The binder covers a largely helical face of the bacterial large ribosomal subunit protein uL22, where a greasy patch of leucine and methionine is bordered by arginine and lysines. The binder, a 70-residue minibinder, meets this face with its first two helices and the loop between them.

Target sequence: MEAYAIHKNALIKPRLARMTMDLIRGKDVETARGILENTNTKASRLILKVLNSAVANAVNNNGANESELRISECYINPGPVYKRIKFASRGNVDRHDKRSSHITVKVTDDAKGVK

Starting binder: DFEEFIELAEEFLKLIKDRDYTEKDLNVINKFFYIYDRYEYGEISIDDPEVQKEVEEIEEEMEEIMEELQ

In silico complex, binder last:
Amino acid sequence: MEAYAIHKNALIKPRLARMTMDLIRGKDVETARGILENTNTKASRLILKVLNSAVANAVNNNGANESELRISECYINPGPVYKRIKFASRGNVDRHDKRSSHITVKVTDDAKGVK
Amino acid sequence: DFEEFIELAEEFLKLIKDRDYTEKDLNVINKFFYIYDRYEYGEISIDDPEVQKEVEEIEEEMEEIMEELQ
């Protein structure tokens, strides 16, 4: 069984967020939470919220045992880029592109839970 | 150079990604992410001597762990 959660349009930069995802990819939920809780970045806080939502979906909707869940898939996709031009005083033009990210976390109990 | 610092950390993470992380791994990773996050949001300057000292310490710890893996 597999459950997931998505957070769209997060105002976080993809590079650090992808490094954070690489730390937790394939880990069990307990291990991933520990890593995210100790990292203390904006990306890790958002990813932790998405992981907790995916776990809640697995438990509430599918009756999964949280202790048997692991991350089956997690990734960052680029979201919309907000292209803004601000006019500074006296005719100067500032360009401020704001990057966003879509955060996806999927959890499963179907592998490696049997030993 | 701060970009070189980030590139070292990316290489470090690739080397350890398939193992169970040790306490040394997690400690240096957390130090790196703390610095990088604050740098990205403009909360620290790379010209600050305290920041430079911590970056050097993090680089040394990562290099030590990478040598142990080889």

All structures and effects described here come from computer prediction, not measurement. Each round mutates the parent sequence, meaning the best design so far, and is compared with it.

Round 1: What happens with E40I and Y41L? In the binder's second helix, Glu40 lies against the target's Lys13 and Leu16, and Tyr41 against its Lys42.

Result: Predicted binding is reduced, and the parent sequence stays. The variant cannot be placed reliably on the target, so contacts offer no explanation and neither mutation can be singled out.

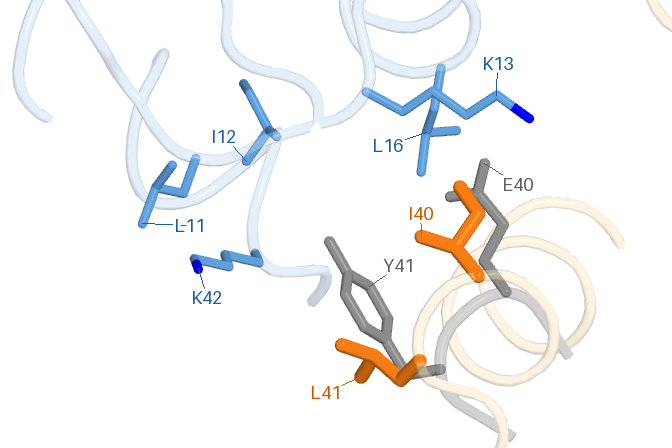
E40I and Y41L near the target's Lys13, Leu16 and Lys42, with old side chains in gray, new ones in orange and target residues in blue. Dashes in these pictures mark polar contacts in a single prediction; the description keeps to bonds found in a majority of the models.

Round 2: What does E3Q do? Glu3, in the binder's first helix, forms a salt bridge with the target's Arg15.

Result: The variant underperforms in silico and is dropped. Its placement is uncertain, but glutamine has nearly the shape of glutamate without the charge, which suggests that the charge matters opposite Arg15.

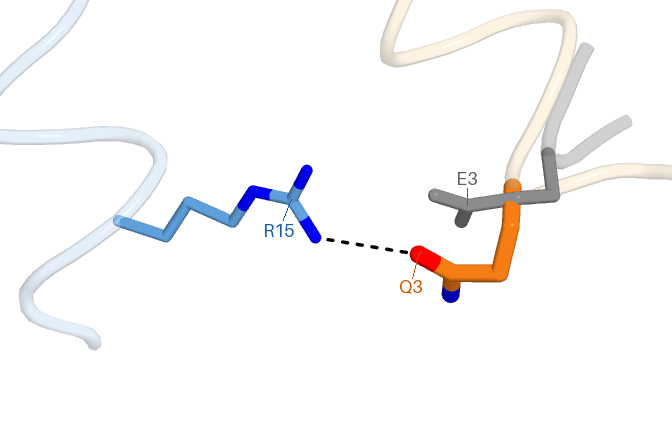
E3Q beside the target's Arg15.

Round 3: How do D37E and E40L fare? On the second helix, Asp37 touches the target's Thr41, and Glu40 its Lys13 and Leu16.

Result: Predicted binding is improved, and both mutations are carried forward. Glu37 still touches the target's Thr41, but also reaches its Leu16 and hydrogen-bonds to the backbone of its Lys42. Leu40 keeps the same neighbors, while the binder's Tyr41 leaves Lys42. Longer reach at 37 and a nonpolar side chain at 40 could both contribute.

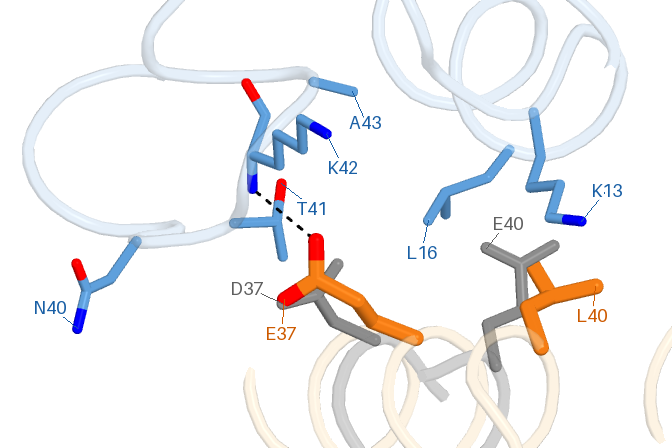
D37E and E40L with the target's Lys13, Leu16, Thr41 and Lys42.

Round 4: What comes of L26I with L40T? Both are in the second helix, where Leu26 grazes the target's Ile35 and Leu40 rests on its Lys13 and Leu16.

Result: Predicted binding is essentially unchanged, so the parent sequence stands. Ile26 brushes the target's Asn38 instead, and Thr40 retains only Lys13. The contact between position 40 and the target's Leu16 may be dispensable, unless the two mutations offset each other.

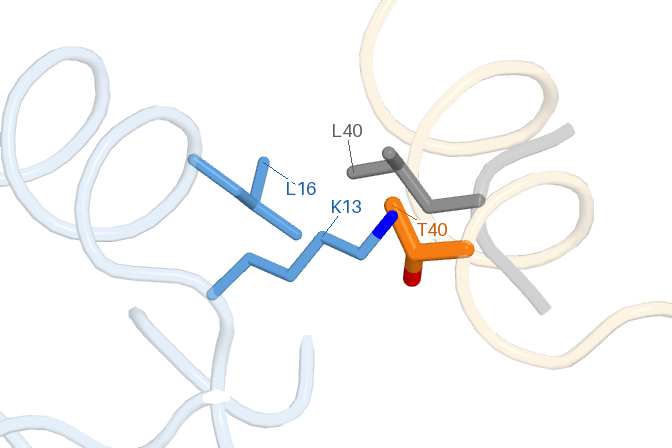
L40T next to the target's Lys13 and Leu16.

Round 5: What is the effect of N30A? Asn30, in the second helix, makes only light contact with the target's Asn38 and Thr39.

Result: This variant is expected to be a stronger binder and becomes the parent sequence. Ala30 just brushes Asn38, and the backbone of the binder's Leu26 gains a hydrogen bond to that same target residue. Alanine favors helices, and its small size may let this stretch settle closer.

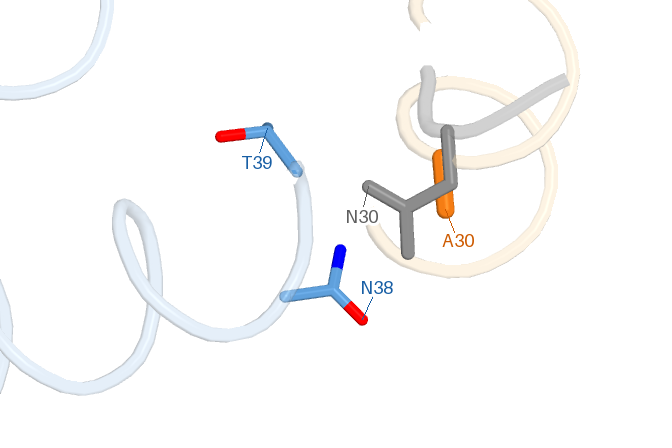
N30A facing the target's Asn38 and Thr39.

Round 6: How does Y36L compare? Tyr36, on the second helix, covers the target's Leu16 and Met19.

Result: It underperforms in silico and is set aside. Leu36 touches the same residues, but the binder's Leu40 loses the target's Leu16, while its Tyr41 picks up the target's Lys42. A broad ring probably fills this space better than leucine does.

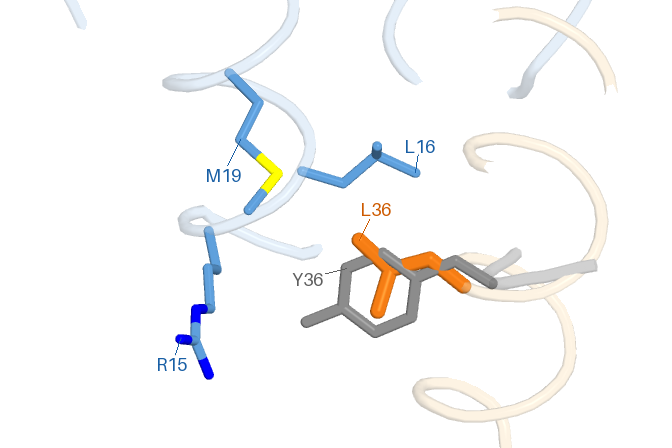
Y36L with the target's Arg15, Leu16 and Met19.

Round 7: What about A9P with Y41L? Ala9, in the first helix, grazes the target's Met19, and Tyr41, in the second, now leans on its Lys13.

Result: Predicted binding is sharply reduced, and neither mutation is kept. No dependable arrangement of the complex emerges. Proline breaks a helix's backbone hydrogen bonding, making it a natural suspect, although Y41L may share the blame.

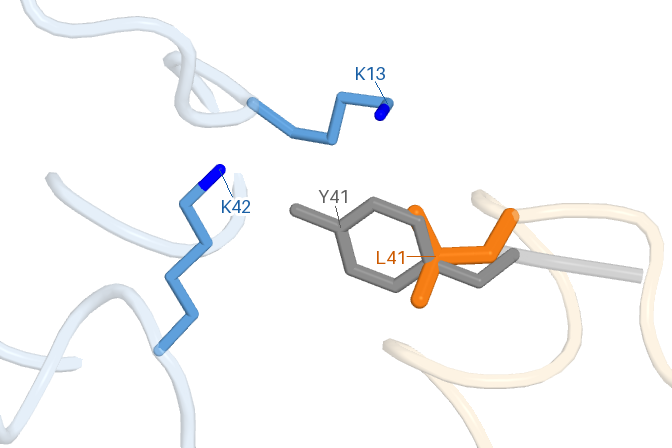
Y41L near the target's Lys13 and Lys42.

Round 8: Where do L13N and L40A lead? The binder's Leu13, in the first helix, sits against the target's Met19 and Leu23, and its Leu40 against the target's Lys13 and Leu16.

Result: A weaker binder is expected, so the parent sequence is retained. Asn13 only skims Met19 and Leu23, Ala40 loses Leu16, and the binder's Phe33 slips off the target's Thr20. A polar amide probably suits the greasy patch poorly, though its effect is not isolated.

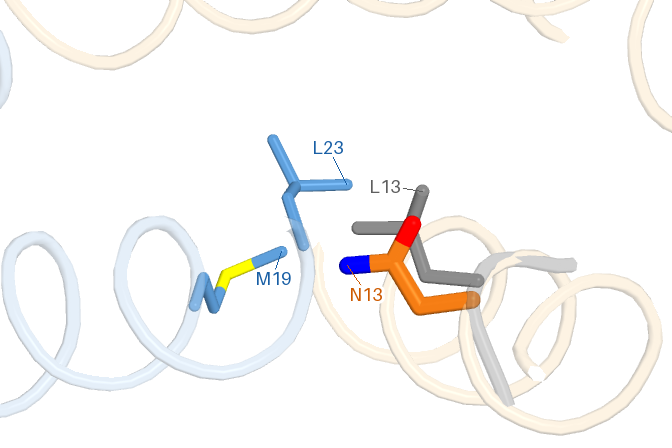
L13N opposite the target's Met19 and Leu23.

Round 9: What follows from E7N, Y21R and Y41F? Glu7, in the first helix, brushes the target's Arg15. Tyr21, in the loop, touches the target's Leu23, Lys27 and Ile35 and hydrogen-bonds to the Leu23 backbone. The binder's Tyr41 leans on the target's Lys13.

Result: The variant underperforms badly in silico and is discarded. Asn7 hydrogen-bonds to Arg15, and Phe41 touches both Lys13 and Lys42 of the target. Arg21 holds on to Leu23 but loses Ile35 and brings a positive charge close to Lys27. The binder's Phe33 also loses the target's Thr41. Charge repulsion is a plausible cause, though the mutations cannot be separated.

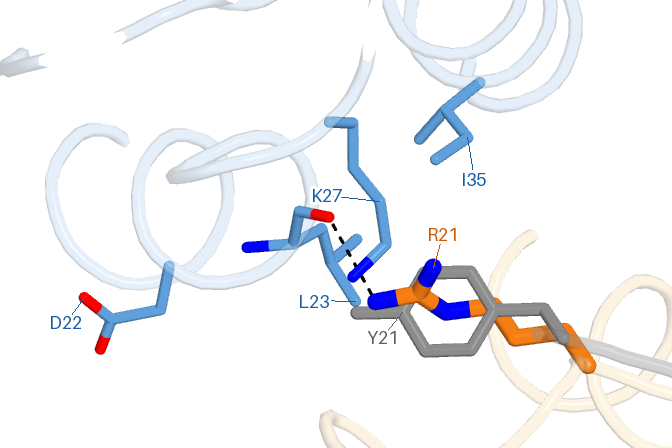
Y21R among the target's Leu23, Lys27 and Ile35.

Round 10: How does the design respond to E3W and F33T? Glu3 pairs with the target's Arg15, while Phe33, on the second helix, nestles among the target's Leu16, Met19, Thr20, Leu23, Thr39 and Thr41.

Result: Predicted binding is greatly reduced, and the pair is rejected. The complex is too uncertain to read contacts from. Tryptophan cannot form the salt bridge and threonine is far smaller than the central ring it replaces, so either could be costly.

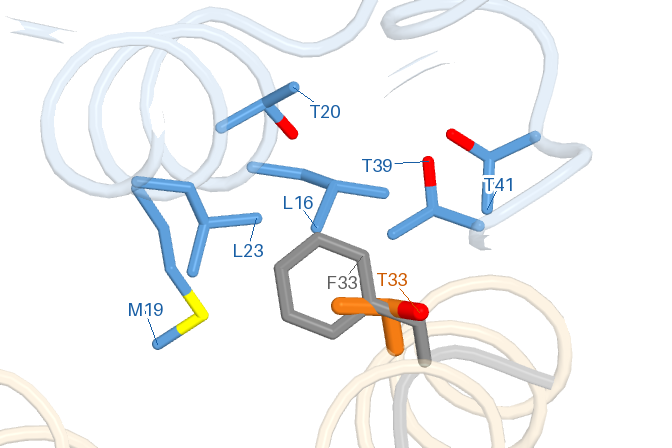
F33T amid the target's Leu16, Met19, Thr20, Leu23, Thr39 and Thr41.

Round 11: What do Y21I and L40E bring? Tyr21 spans the target's Leu23, Lys27 and Ile35, and Leu40 meets its Lys13 and Leu16.

Result: The variant performs about the same in silico, and the parent sequence remains. Ile21 touches only Ile35. Glu40 loses Leu16 but stays against the target's Lys13, adding a backbone hydrogen bond. Elsewhere the binder's Leu26, Glu37 and Tyr41 lose the target's Asn38, Leu16 and Lys13, respectively. The contacts do not explain why so much loss costs so little.

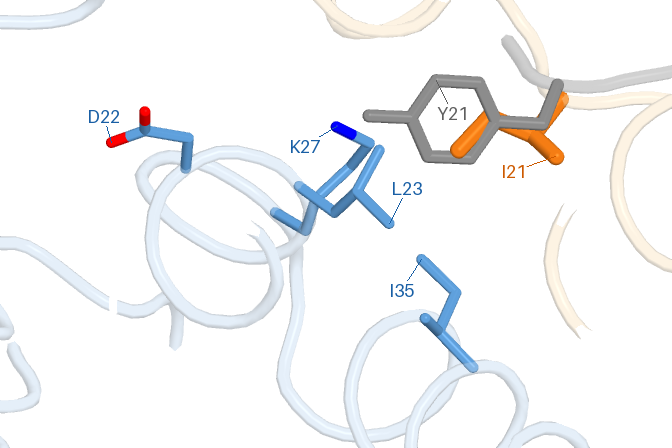
Y21I with the target's Leu23, Lys27 and Ile35.

Round 12: What does E37W change? Glu37 touches the target's Leu16 and Thr41 and hydrogen-bonds to its Lys42 backbone.

Result: The variant is expected to be a much weaker binder and is not kept. It has no trustworthy placement. The bulky ring probably fits poorly here, and it cannot accept a hydrogen bond as glutamate does.

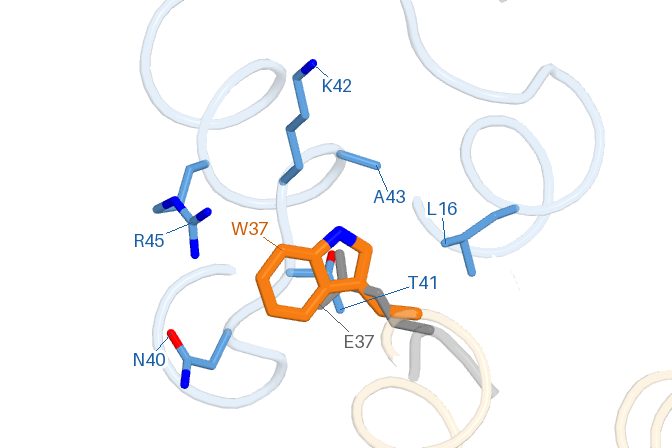
E37W near the target's Leu16, Thr41 and Lys42.

Round 13: How does E10Y turn out? Glu10, in the first helix, forms a salt bridge with the target's Arg15 and touches its Met19.

Result: Predicted binding is reduced, leaving the parent sequence in place. Tyr10 lies against both residues and hydrogen-bonds to Arg15, while the binder's Leu13 loses Met19. A neutral hydrogen bond seems a poor substitute for the charge pair, and the ring may crowd its neighbor.

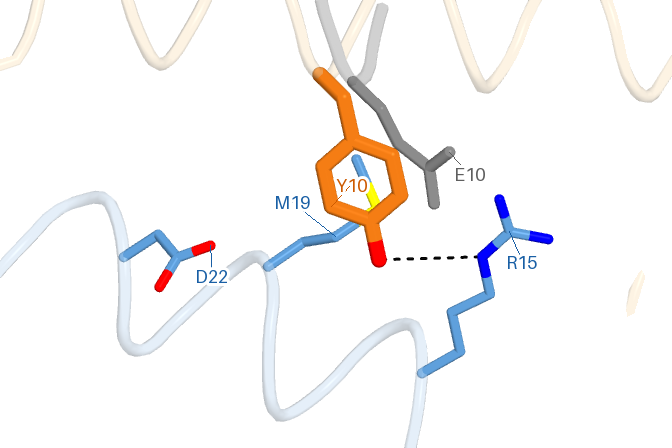
E10Y beside the target's Arg15, Met19 and Asp22.

Round 14: And E37Y? This again replaces the glutamate that reaches the target's Leu16, Thr41 and Lys42 backbone.

Result: It underperforms by a wide margin in silico and is dropped, again without a reliable placement. Together with tryptophan, this suggests that the site prefers a slim, flexible acid to a large ring.

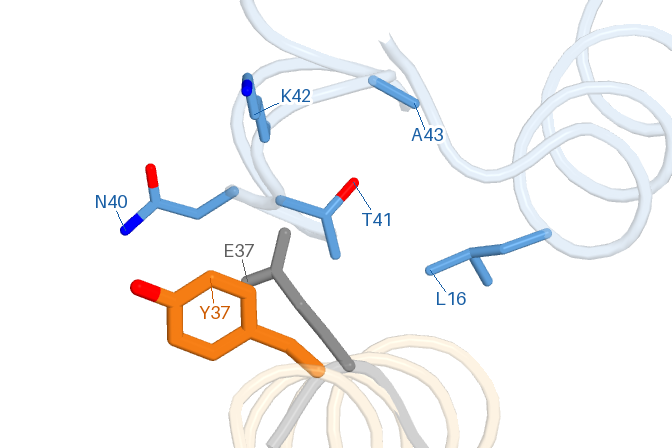
E37Y, laid onto the parent's pose, with the target's Leu16, Thr41 and Lys42.

Round 15: What happens with L40W? Leu40 rests on the target's Lys13 and Leu16.

Result: Predicted binding is strongly reduced, and leucine stays. Trp40 keeps only Lys13. The binder's Glu37 trades the target's Leu16 for contact with Lys42, its Tyr36 loses Met19, and its Tyr41 loses Lys13. Since threonine and glutamate also gave up Leu16 in variants that held level, the likelier problem is bulk disturbing the neighboring side chains.

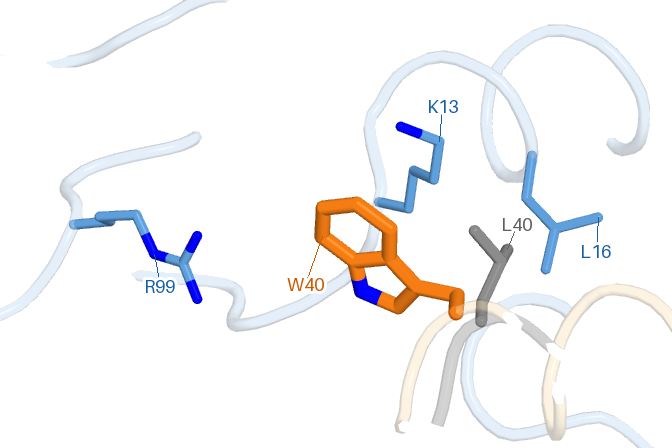
L40W with the target's Lys13, Leu16 and Arg99.

Round 16: How do I6G, F32M and Y41R fare together? Ile6, in the first helix, lies along the target's Arg15. In the second, Phe32 touches the target's Met19 and Tyr41 its Lys13.

Result: A far weaker binder is expected, and all three are discarded. The modelled complex is unreliable, so any cause is a guess: glycine removes a side chain and loosens the helix, methionine gives up a flat ring, and arginine puts positive charge near lysines.

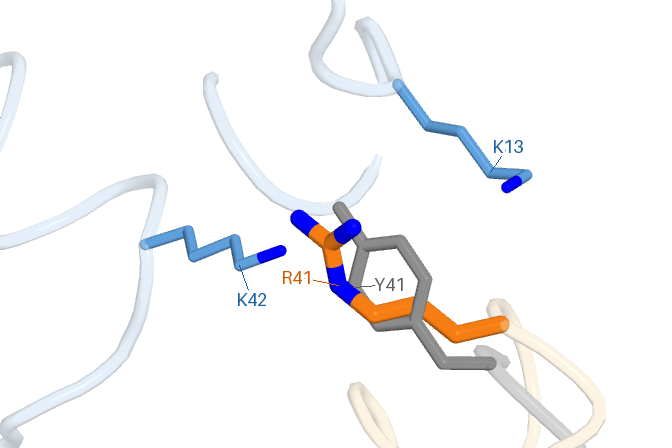
Y41R near the target's Lys13 and Lys42.

Round 17: What comes of L13N, F33L and E37D? The binder's Leu13 touches the target's Met19 and Leu23, Phe33 spans the central patch, and Glu37 reaches the target's Leu16, Thr41 and Lys42 backbone.

Result: The variant falls far short of the parent sequence in silico and is rejected. Asn13 swaps its nonpolar contacts for a hydrogen bond to the Met19 backbone, Leu33 touches only the target's Thr39, and Asp37 loses the Lys42 hydrogen bond. The binder's backbone bonds to the target's Lys27 and Asn38 also vanish. Thinner coverage of the greasy patch probably matters, though no one mutation can be blamed.

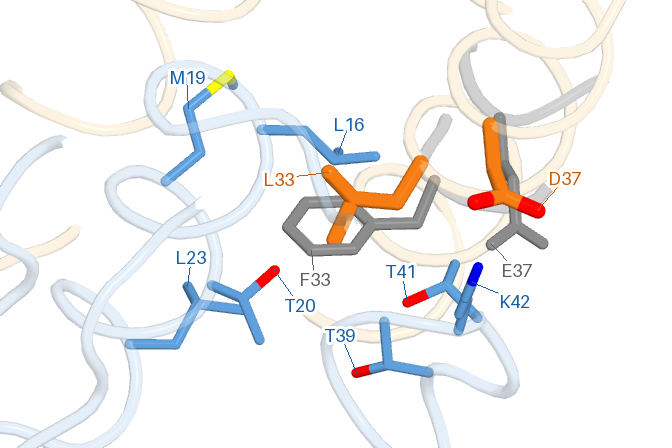
F33L and E37D with the target's Leu16, Met19, Leu23, Thr39, Thr41 and Lys42.

Round 18: What is the effect of K17A with Y21I? Lys17, in the first helix, hydrogen-bonds through its backbone to the target's Lys27, and Tyr21 spans the target's Leu23, Lys27 and Ile35.

Result: The variant outperforms in silico, and both mutations enter the parent sequence. Ala17 keeps the backbone bond and touches Leu23, while Ile21 touches Ile35. The binder's Ile16 also gains Leu23, and its Leu26 exchanges the Asn38 hydrogen bond for contact with Ile35. Removing a positive charge near Lys27 and adding nonpolar contact may both help. Y21I earlier had a different partner, so the credit remains shared.

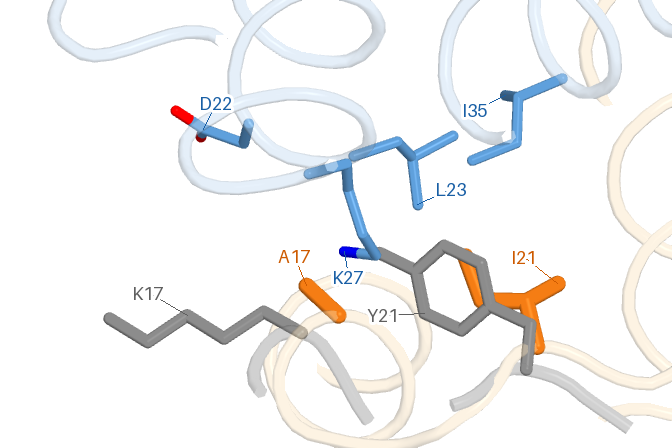
K17A and Y21I with the target's Leu23, Lys27 and Ile35.

Round 19: What do L13V, R19G and E60R do? The binder's Leu13 meets the target's Met19 and Leu23, its loop residue Arg19 grazes the target's Lys27, and Glu60, in the third helix, has no lasting target contact.

Result: Predicted binding is improved, and all three are kept. Val13 holds Met19 and Leu23 and adds the target's Asp22. Gly19 still grazes Lys27, and Arg60 makes no lasting contact. The binder's Ile21 loses Ile35, and its Tyr36 loses Met19. A compact nonpolar residue at 13 and less positive charge near Lys27 are plausible contributors, but neither is isolated.

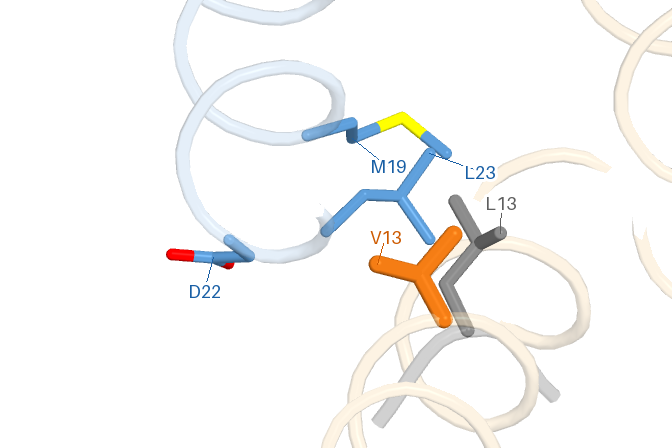
L13V against the target's Met19, Asp22 and Leu23.

This variant is the best design overall. It carries L13V, K17A, R19G, Y21I, N30A, D37E, E40L and E60R, has a confidently modelled interface, and is expected to be a much stronger binder than the starting design.

Final binder: DFEEFIELAEEFVKLIADGDITEKDLNVIAKFFYIYERYLYGEISIDDPEVQKEVEEIEREMEEIMEELQ

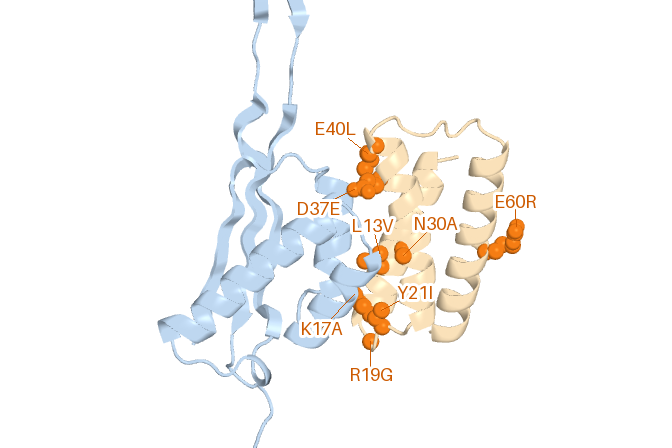
The final complex, with the target in pale blue, the binder in pale orange and side chains that differ from the start as orange spheres.

What does this target want from a binder? The predictions favor nonpolar cover over its Leu16, Met19 and Leu23. The binder supplies this with Phe33 at the center, rings at 32 and 36, and aliphatic side chains at 13, 16, 21 and 29. Of these, only Tyr36 was mutated alone, and leucine served less well.

Around that patch, they favor glutamates at binder positions 3 and 10 for the target's Arg15, glutamate at 37 for its Lys42 backbone, and a small alanine at 30 beside its Asn38. Position 40 appears to accept leucine, threonine or glutamate. Tyr41 is prudent to keep, although it was only ever changed alongside other residues.

The predictions disfavor large rings at binder positions 10, 37 and 40, and loss of the charge at 3. On evidence from combined mutations only, they also argue against asparagine at 13, a smaller residue at 33, proline or glycine within the first helix, and positive charge near the target's Lys27.